User: The target is a DUF4357 domain-containing protein from Cytophagales.

Target sequence: MEEFISHSKVLISTLGHKVFEEKREAKSPEQTQECYYIKAVRGADAQGEPTSDGFVVFEGSKVATSTTSSFSKSLLRLRNDLIDKGMIVQQNGEFQLVEDCIFSSPSTAASMVLGRSANGLQEWKLKGGTTLKKVETKND

Starting minibinder: SREEMRRMLIRRAERLAERIIRLRAELRRRKAALRKMKRGSPAWNRARREYIDTLAYSQRTISDFYDTLRLLQ

In silico complex, binder last:
Amino acid sequence: MEEFISHSKVLISTLGHKVFEEKREAKSPEQTQECYYIKAVRGADAQGEPTSDGFVVFEGSKVATSTTSSFSKSLLRLRNDLIDKGMIVQQNGEFQLVEDCIFSSPSTAASMVLGRSANGLQEWKLKGGTTLKKVETKND
Amino acid sequence: SREEMRRMLIRRAERLAERIIRLRAELRRRKAALRKMKRGSPAWNRARREYIDTLAYSQRTISDFYDTLRLLQ
Repeated sequence: MEEFISHSKVLISTLGHKVFEEKREAKSPEQTQECYYIKAVRGADAQGEPTSDGFVVFEGSKVATSTTSSFSKSLLRLRNDLIDKGMIVQQNGEFQLVEDCIFSSPSTAASMVLGRSANGLQEWKLKGGTTLKKVETKND
Repeated sequence: SREEMRRMLIRRAERLAERIIRLRAELRRRKAALRKMKRGSPAWNRARREYIDTLAYSQRTISDFYDTLRLLQ
């Protein structure tokens, strides 16, 4: 029994070490040009882009250090899961993604980053301030 | 038996951990390759889709790993 727990601890330590090494990522030029940003209170400072199945938030993004009453129970469970699994790590008083993370929608991603209920179509913005909503409606 | 179930879960956790290590290395390679492609080209679009699919699989594998560890508690 104790031997099984020891092996699990070795596996967790090995995985966590690899995750920890990946927490710092220099931006690539292509991400900067098409990248959407959120920068807000409580340390929120994130980059991402939409996908066909949701929204990816990039490694190195910072999520809010606290949540408000509008942060749903399901989002709080997801946040705690990401922390428990070492996908979000606390570093220097900040909560940082150590790997690119896919969320089910731009709004789920924005809410996670902001620590509150959020409309991702309005909150995610290109460098010049153009919202995701405007980009997605410009073709119609 | 409980002992057989625990041994099975440990072996599953070990396989999942090995898979996660390989997937992360693959994700690094795919992300680096995307950096070298013209954004929006047909090749880039295919490679980006493959990267996103691999990332989704990695996230599920990590979740499965921790679920397996939770059962060993």

Model: All structures and binding outcomes here are predicted rather than measured.

User: What happens with aspartate in place of Ser63, phenylalanine in place of Tyr66 and glutamate in place of Leu72? The binder's Ser63 and Tyr66 contact target Lys85, while its Leu72 grazes target Ser8.

Model: Computed binding goes up, and this variant becomes the parent sequence. Asp63 forms a salt bridge with target Lys85, Phe66 lies against target Ile12 and Lys85, and Glu72 meets target Phe4. The new charge pair may outweigh repulsion from nearby target Asp81, though no swap is isolated.

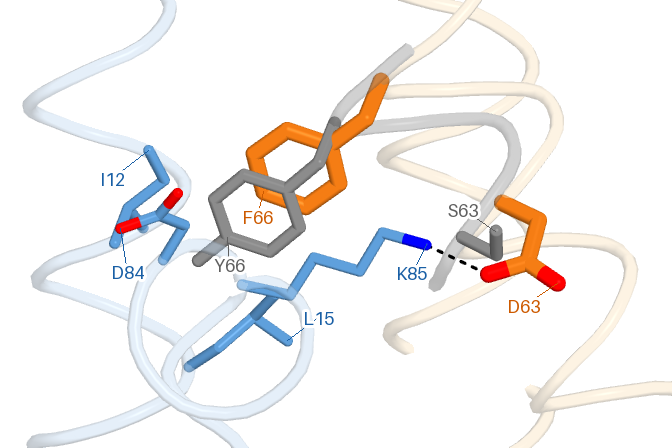
Phenylalanine in place of Tyr66 and aspartate in place of Ser63 (old side chains gray, new orange), with target Ile12 and Lys85 (blue). Here and below, any dashes link polar atoms that lie close in one sampled model; the description keeps to bonds found in a majority of the models.

User: What about arginine in place of Lys31 and tyrosine in place of Arg35? The lysine pairs with target Glu59 and Asp100; Arg35 rests on target Glu30.

Model: The calculation strongly disfavors this. Arg31 keeps target Asp100 and meets Phe58 but loses Glu59, while Tyr35 contacts target Gln33. The lost salt bridge may contribute.

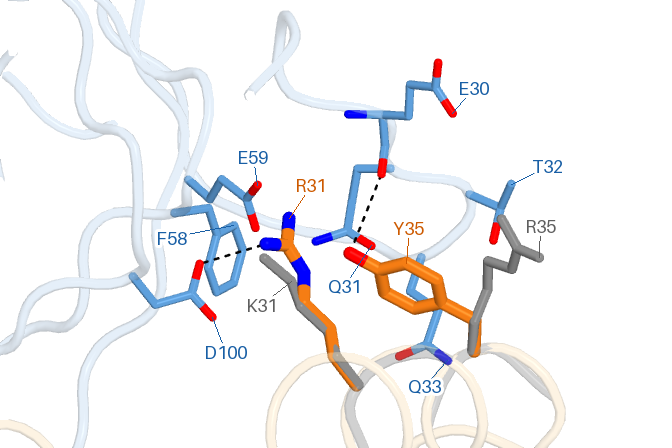
Arginine in place of Lys31 and tyrosine in place of Arg35, overlaid near target Gln33, Glu59 and Asp100.

User: And glutamine in place of Lys31, tryptophan in place of Phe65 and glutamate in place of Leu69? The latter two positions touch target Leu11 and Ser8, respectively.

Model: Computed binding goes down sharply. Gln31 only hydrogen-bonds to target Glu59, Trp65 covers target Ile12, Leu15 and Gly16, and Glu69 meets target Ile12. Losing salt bridges and putting charge against a hydrocarbon side chain could both hurt.

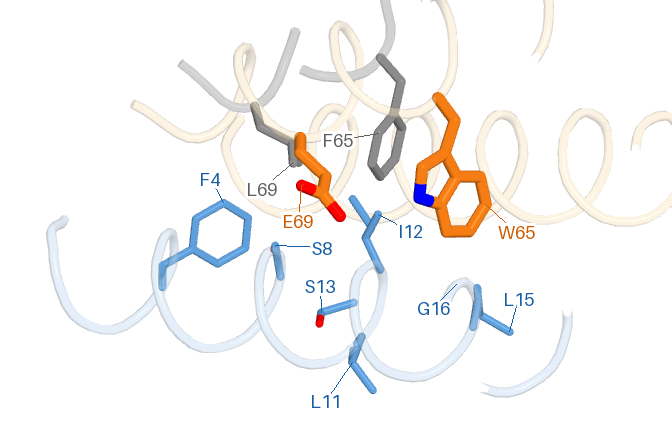
Tryptophan in place of Phe65 and glutamate in place of Leu69, with target Ile12 and Leu15.

User: The binder's loop residue Arg39 pairs with target Glu49, and its Ile52 touches target Thr51 and Val56. What of phenylalanine in place of Arg39 and valine in place of Ile52?

Model: That is predicted to be damaging. Phe39 lies against target Gln33 and Glu34, and Val52 reaches only target Thr51. The missing charge or shorter reach may be responsible.

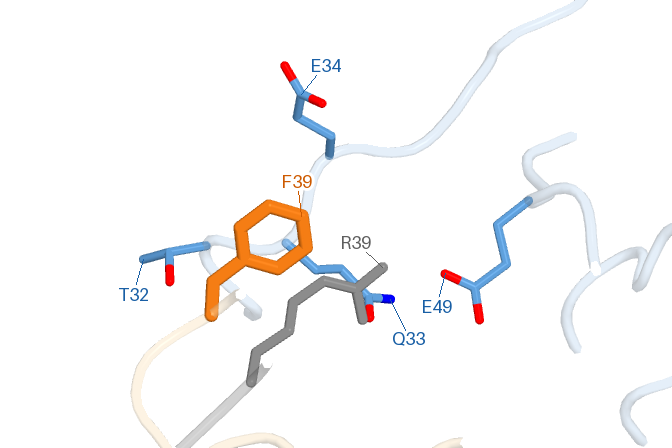
Phenylalanine in place of Arg39, with target Gln33, Glu34 and Glu49.

User: How about lysine in place of Arg35, histidine in place of Gln59 and isoleucine in place of Phe66? Gln59 sits against target Cys101 and Ile102, hydrogen-bonding to the latter's backbone.

Model: The variant is heavily disfavored by the calculation, and the binder shifts. His59 bonds to target Asp100's backbone instead, Lys35 has no lasting contact, and Ile66 only brushes target Lys85. Glutamine's amide may suit the strand carrying target Ile102 better.

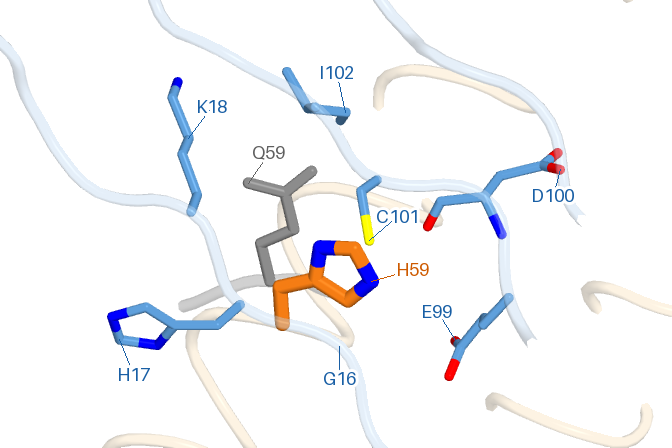
Histidine in place of Gln59, with target Asp100, Cys101 and Ile102.

User: What follows from lysine in place of Arg28, tyrosine in place of Asp63 and tryptophan in place of Leu69? Arg28 and Asp63 pair with target Glu22 and Lys85, respectively.

Model: Computed binding goes down. Lys28 finds no steady partner, Tyr63 touches target Leu78, and Trp69 meets target Ile12 and Lys85. Aromatic packing apparently cannot replace the salt bridges.

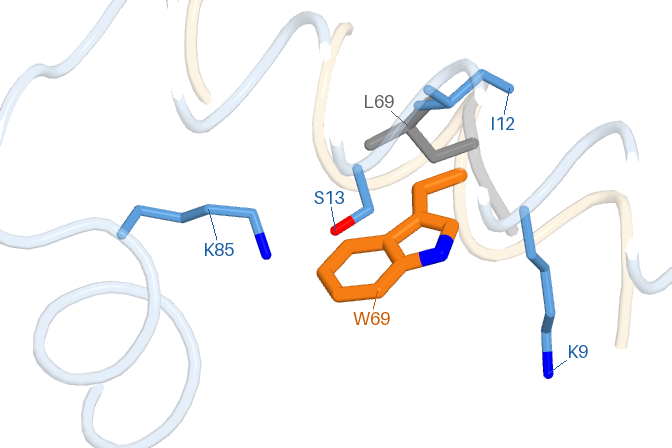
Tryptophan in place of Leu69, overlaid near target Ile12 and Lys85.

User: And histidine in place of Lys31, histidine in place of Tyr51 and threonine in place of Leu69? Both Lys31 and Tyr51 engage target Asp100.

Model: This is predicted to be very damaging. In a shifted pose, His31, His51 and Thr69 hydrogen-bond to target Glu59, Asp100 and Lys9, respectively. Mostly neutral histidine probably substitutes poorly for lysine between acidic residues.

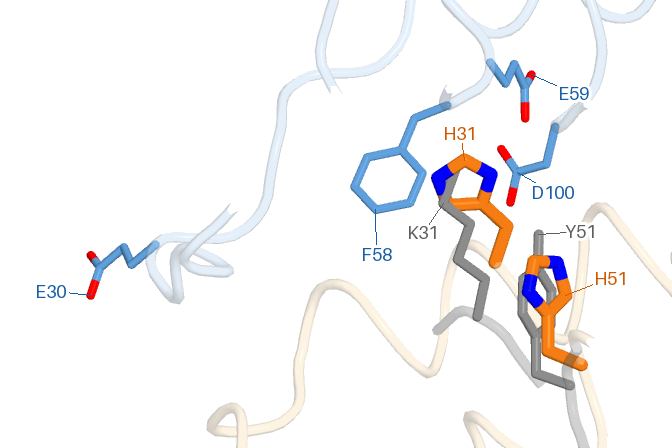
Histidine in place of both Lys31 and Tyr51, with target Glu59 and Asp100.

User: What about tyrosine in place of Ile10, isoleucine in place of Arg48 and asparagine in place of Phe66? Ile10 touches target Phe4; Arg48 engages target Glu49 and the Pro50 backbone.

Model: Computed binding goes down steeply. Tyr10 stays on target Phe4, Ile48 merely skims target Thr51, and Asn66 keeps target Lys85 but loses Ile12. The loss of arginine's polar bonds or of phenylalanine's packing could be the cause.

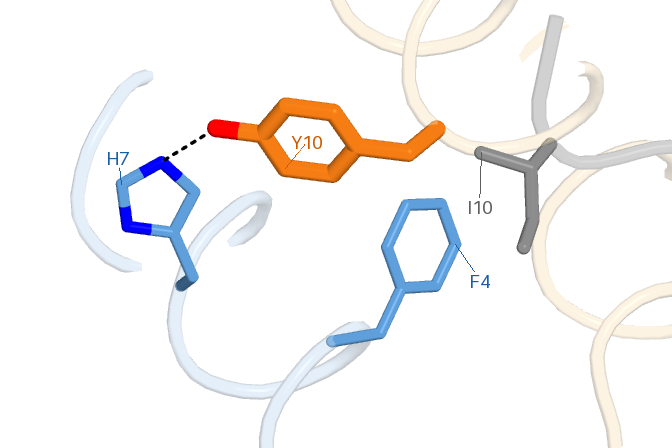
Tyrosine in place of Ile10, with target Phe4 and His7.

User: The binder's Ile62 leans on target Lys85. What of methionine in place of Ile62, lysine in place of Arg35 and valine in place of Gln59?

Model: The calculation strongly disfavors them. No reliable arrangement emerges, so contacts cannot explain why.

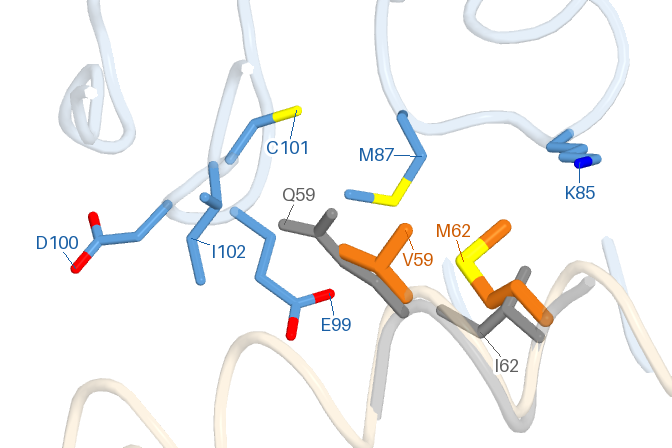
Methionine in place of Ile62 and valine in place of Gln59, superimposed on the parent's pose near target Lys85 and Ile102.

User: How about tryptophan in place of Arg24, methionine in place of Ile52 and lysine in place of Glu72? Arg24, on the binder's first helix, pairs with target Glu99 and contacts target Val19 and the Leu15 backbone.

Model: Computed binding goes down, and the binder moves. Trp24 spreads over target Ile12, Leu15 and Gly16 and hydrogen-bonds to Glu99. Met52 keeps isoleucine's contacts, while Lys72 holds none. Extra packing may not repay the lost salt bridge.

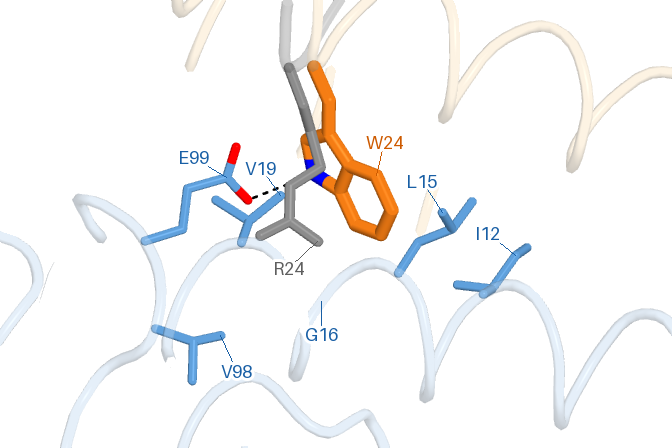
Tryptophan in place of Arg24, with target Ile12, Leu15 and Glu99.

User: And tyrosine in place of Ser58, arginine in place of Gln59 and glutamate in place of Asp63? Ser58 hardly reaches target Glu99.

Model: These swaps are predicted to be severely damaging. The placement is too uncertain to interpret, as with the earlier variant carrying Val59.

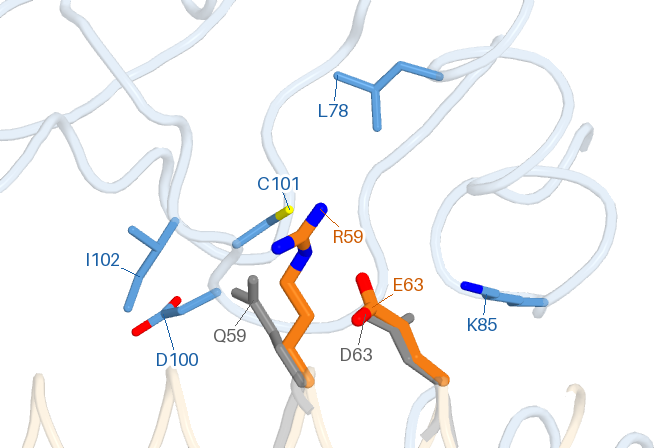
Arginine in place of Gln59 and glutamate in place of Asp63, superimposed on the parent's pose near target Lys85 and Ile102.

User: What of lysine in place of Arg35, tyrosine in place of Arg39 and lysine in place of Leu55? Leu55 rests against target Asp100 and Ile102.

Model: The calculation disfavors this variant. Lys55 keeps those contacts and adds a salt bridge to target Glu99, Lys35 lacks a partner, and Tyr39 trades target Glu49 for Gln33 and Glu34. That lost pairing, or charge beside target Ile102, may be the cost.

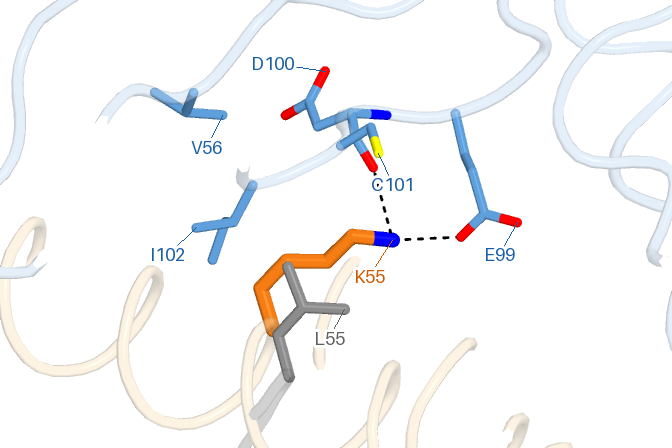
Lysine in place of Leu55, with target Glu99, Asp100 and Ile102.

User: What about leucine in place of both Ser58 and Glu72, which sit by target Glu99 and Phe4, respectively?

Model: This is predicted to be advantageous, and the variant becomes the parent sequence. Leu58 presses against target Glu99, and the restored Leu72 meets target Ile12. Added nonpolar contact and leucine's preference for helices may help, though neither swap is tested alone.

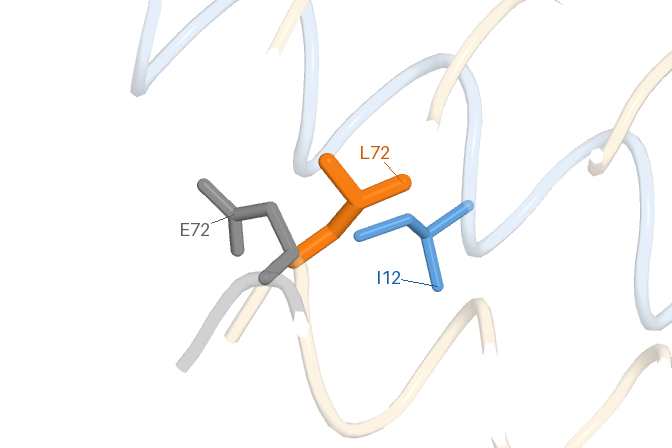
Leucine in place of Glu72, overlaid near target Ile12.

User: And tryptophan in place of Gln59 with aspartate in place of Phe66? They now touch target Ile102 and Lys85, respectively.

Model: Computed binding goes far down. Trp59 reaches target Leu82, Met87 and Cys101 but gives up the Ile102 backbone bond. Asp66 pairs with target Lys85 yet lies near Asp81. The lost bond and the repulsion may both matter.

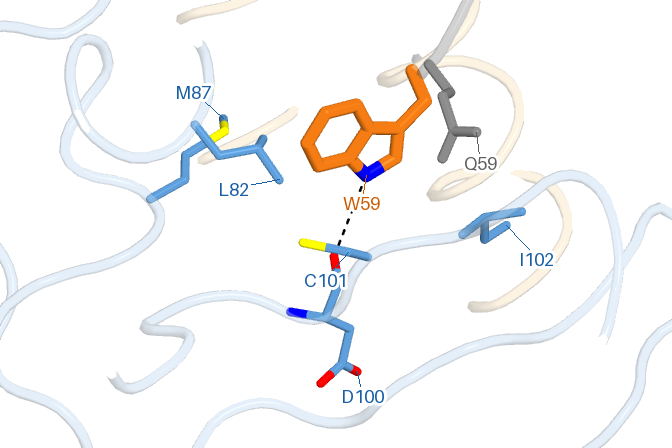
Tryptophan in place of Gln59, with target Leu82, Met87 and Cys101.

User: At those same positions, what of histidine in place of Gln59 and tyrosine in place of Phe66?

Model: That pair is disfavored by the calculation. Tyr66 adds a hydrogen bond to target Lys85's backbone, while His59 again bonds to target Asp100 rather than Ile102, suggesting that glutamine's particular bond matters.

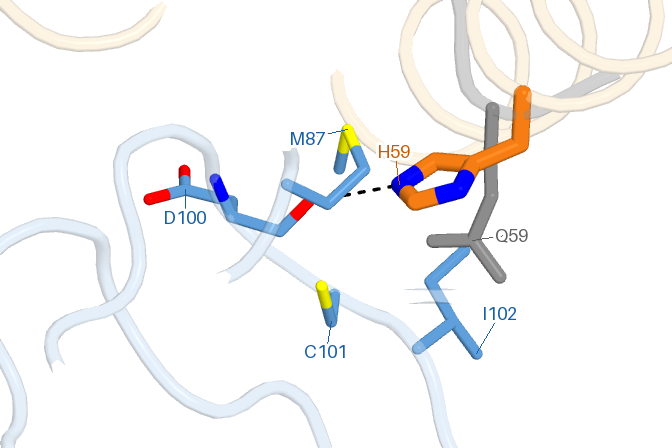
Histidine in place of Gln59, with target Asp100, Cys101 and Ile102.

User: How about methionine in place of Tyr51, phenylalanine in place of Leu58 and isoleucine in place of Leu72? These contact target Asp100, Glu99 and Ile12, respectively.

Model: The combination is predicted to be damaging. Phe58 and Ile72 keep the same partners, but Met51 has none, so the missing tyrosine hydrogen bond is a plausible cause.

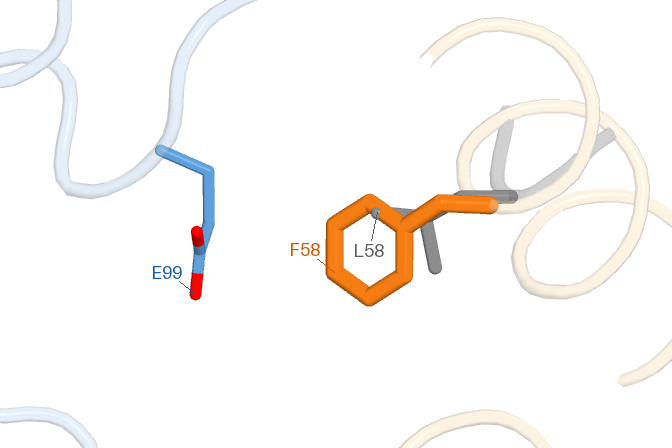
Phenylalanine in place of Leu58, with target Glu99.

User: Which design is best overall, and what does this target want?

Model: The best carries Leu58, Asp63 and Phe66, and its predicted binding is far better than the starting design's.

Final sequence: SREEMRRMLIRRAERLAERIIRLRAELRRRKAALRKMKRGSPAWNRARREYIDTLAYLQRTIDDFFDTLRLLQ

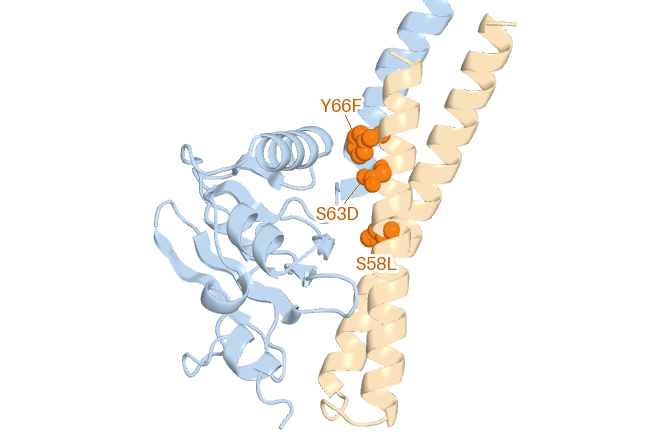
The final complex, with the target pale blue, the binder pale orange and the changed side chains as orange spheres.

The predictions favor positive binder residues facing the target's acids: Arg24 at Glu99, Lys31 between Glu59 and Asp100, and Arg39 and Arg48 at Glu49. On the binder's second helix, they favor hydrogen bonds from Tyr51 to target Asp100 and from Gln59 to target Ile102's backbone, plus acidic Asp63 beside target Lys85. Nonpolar binder residues complete the interface: Leu55 and Leu58 around target Glu99 to Ile102, Phe66 against target Lys85, and Phe65, Leu69 and Leu72 along the target's first helix.

They disfavor variants that remove those salt bridges, replace Gln59 or put polar residues at binder positions 66 and 69. Since every variant combines swaps, each single-position preference remains an inference.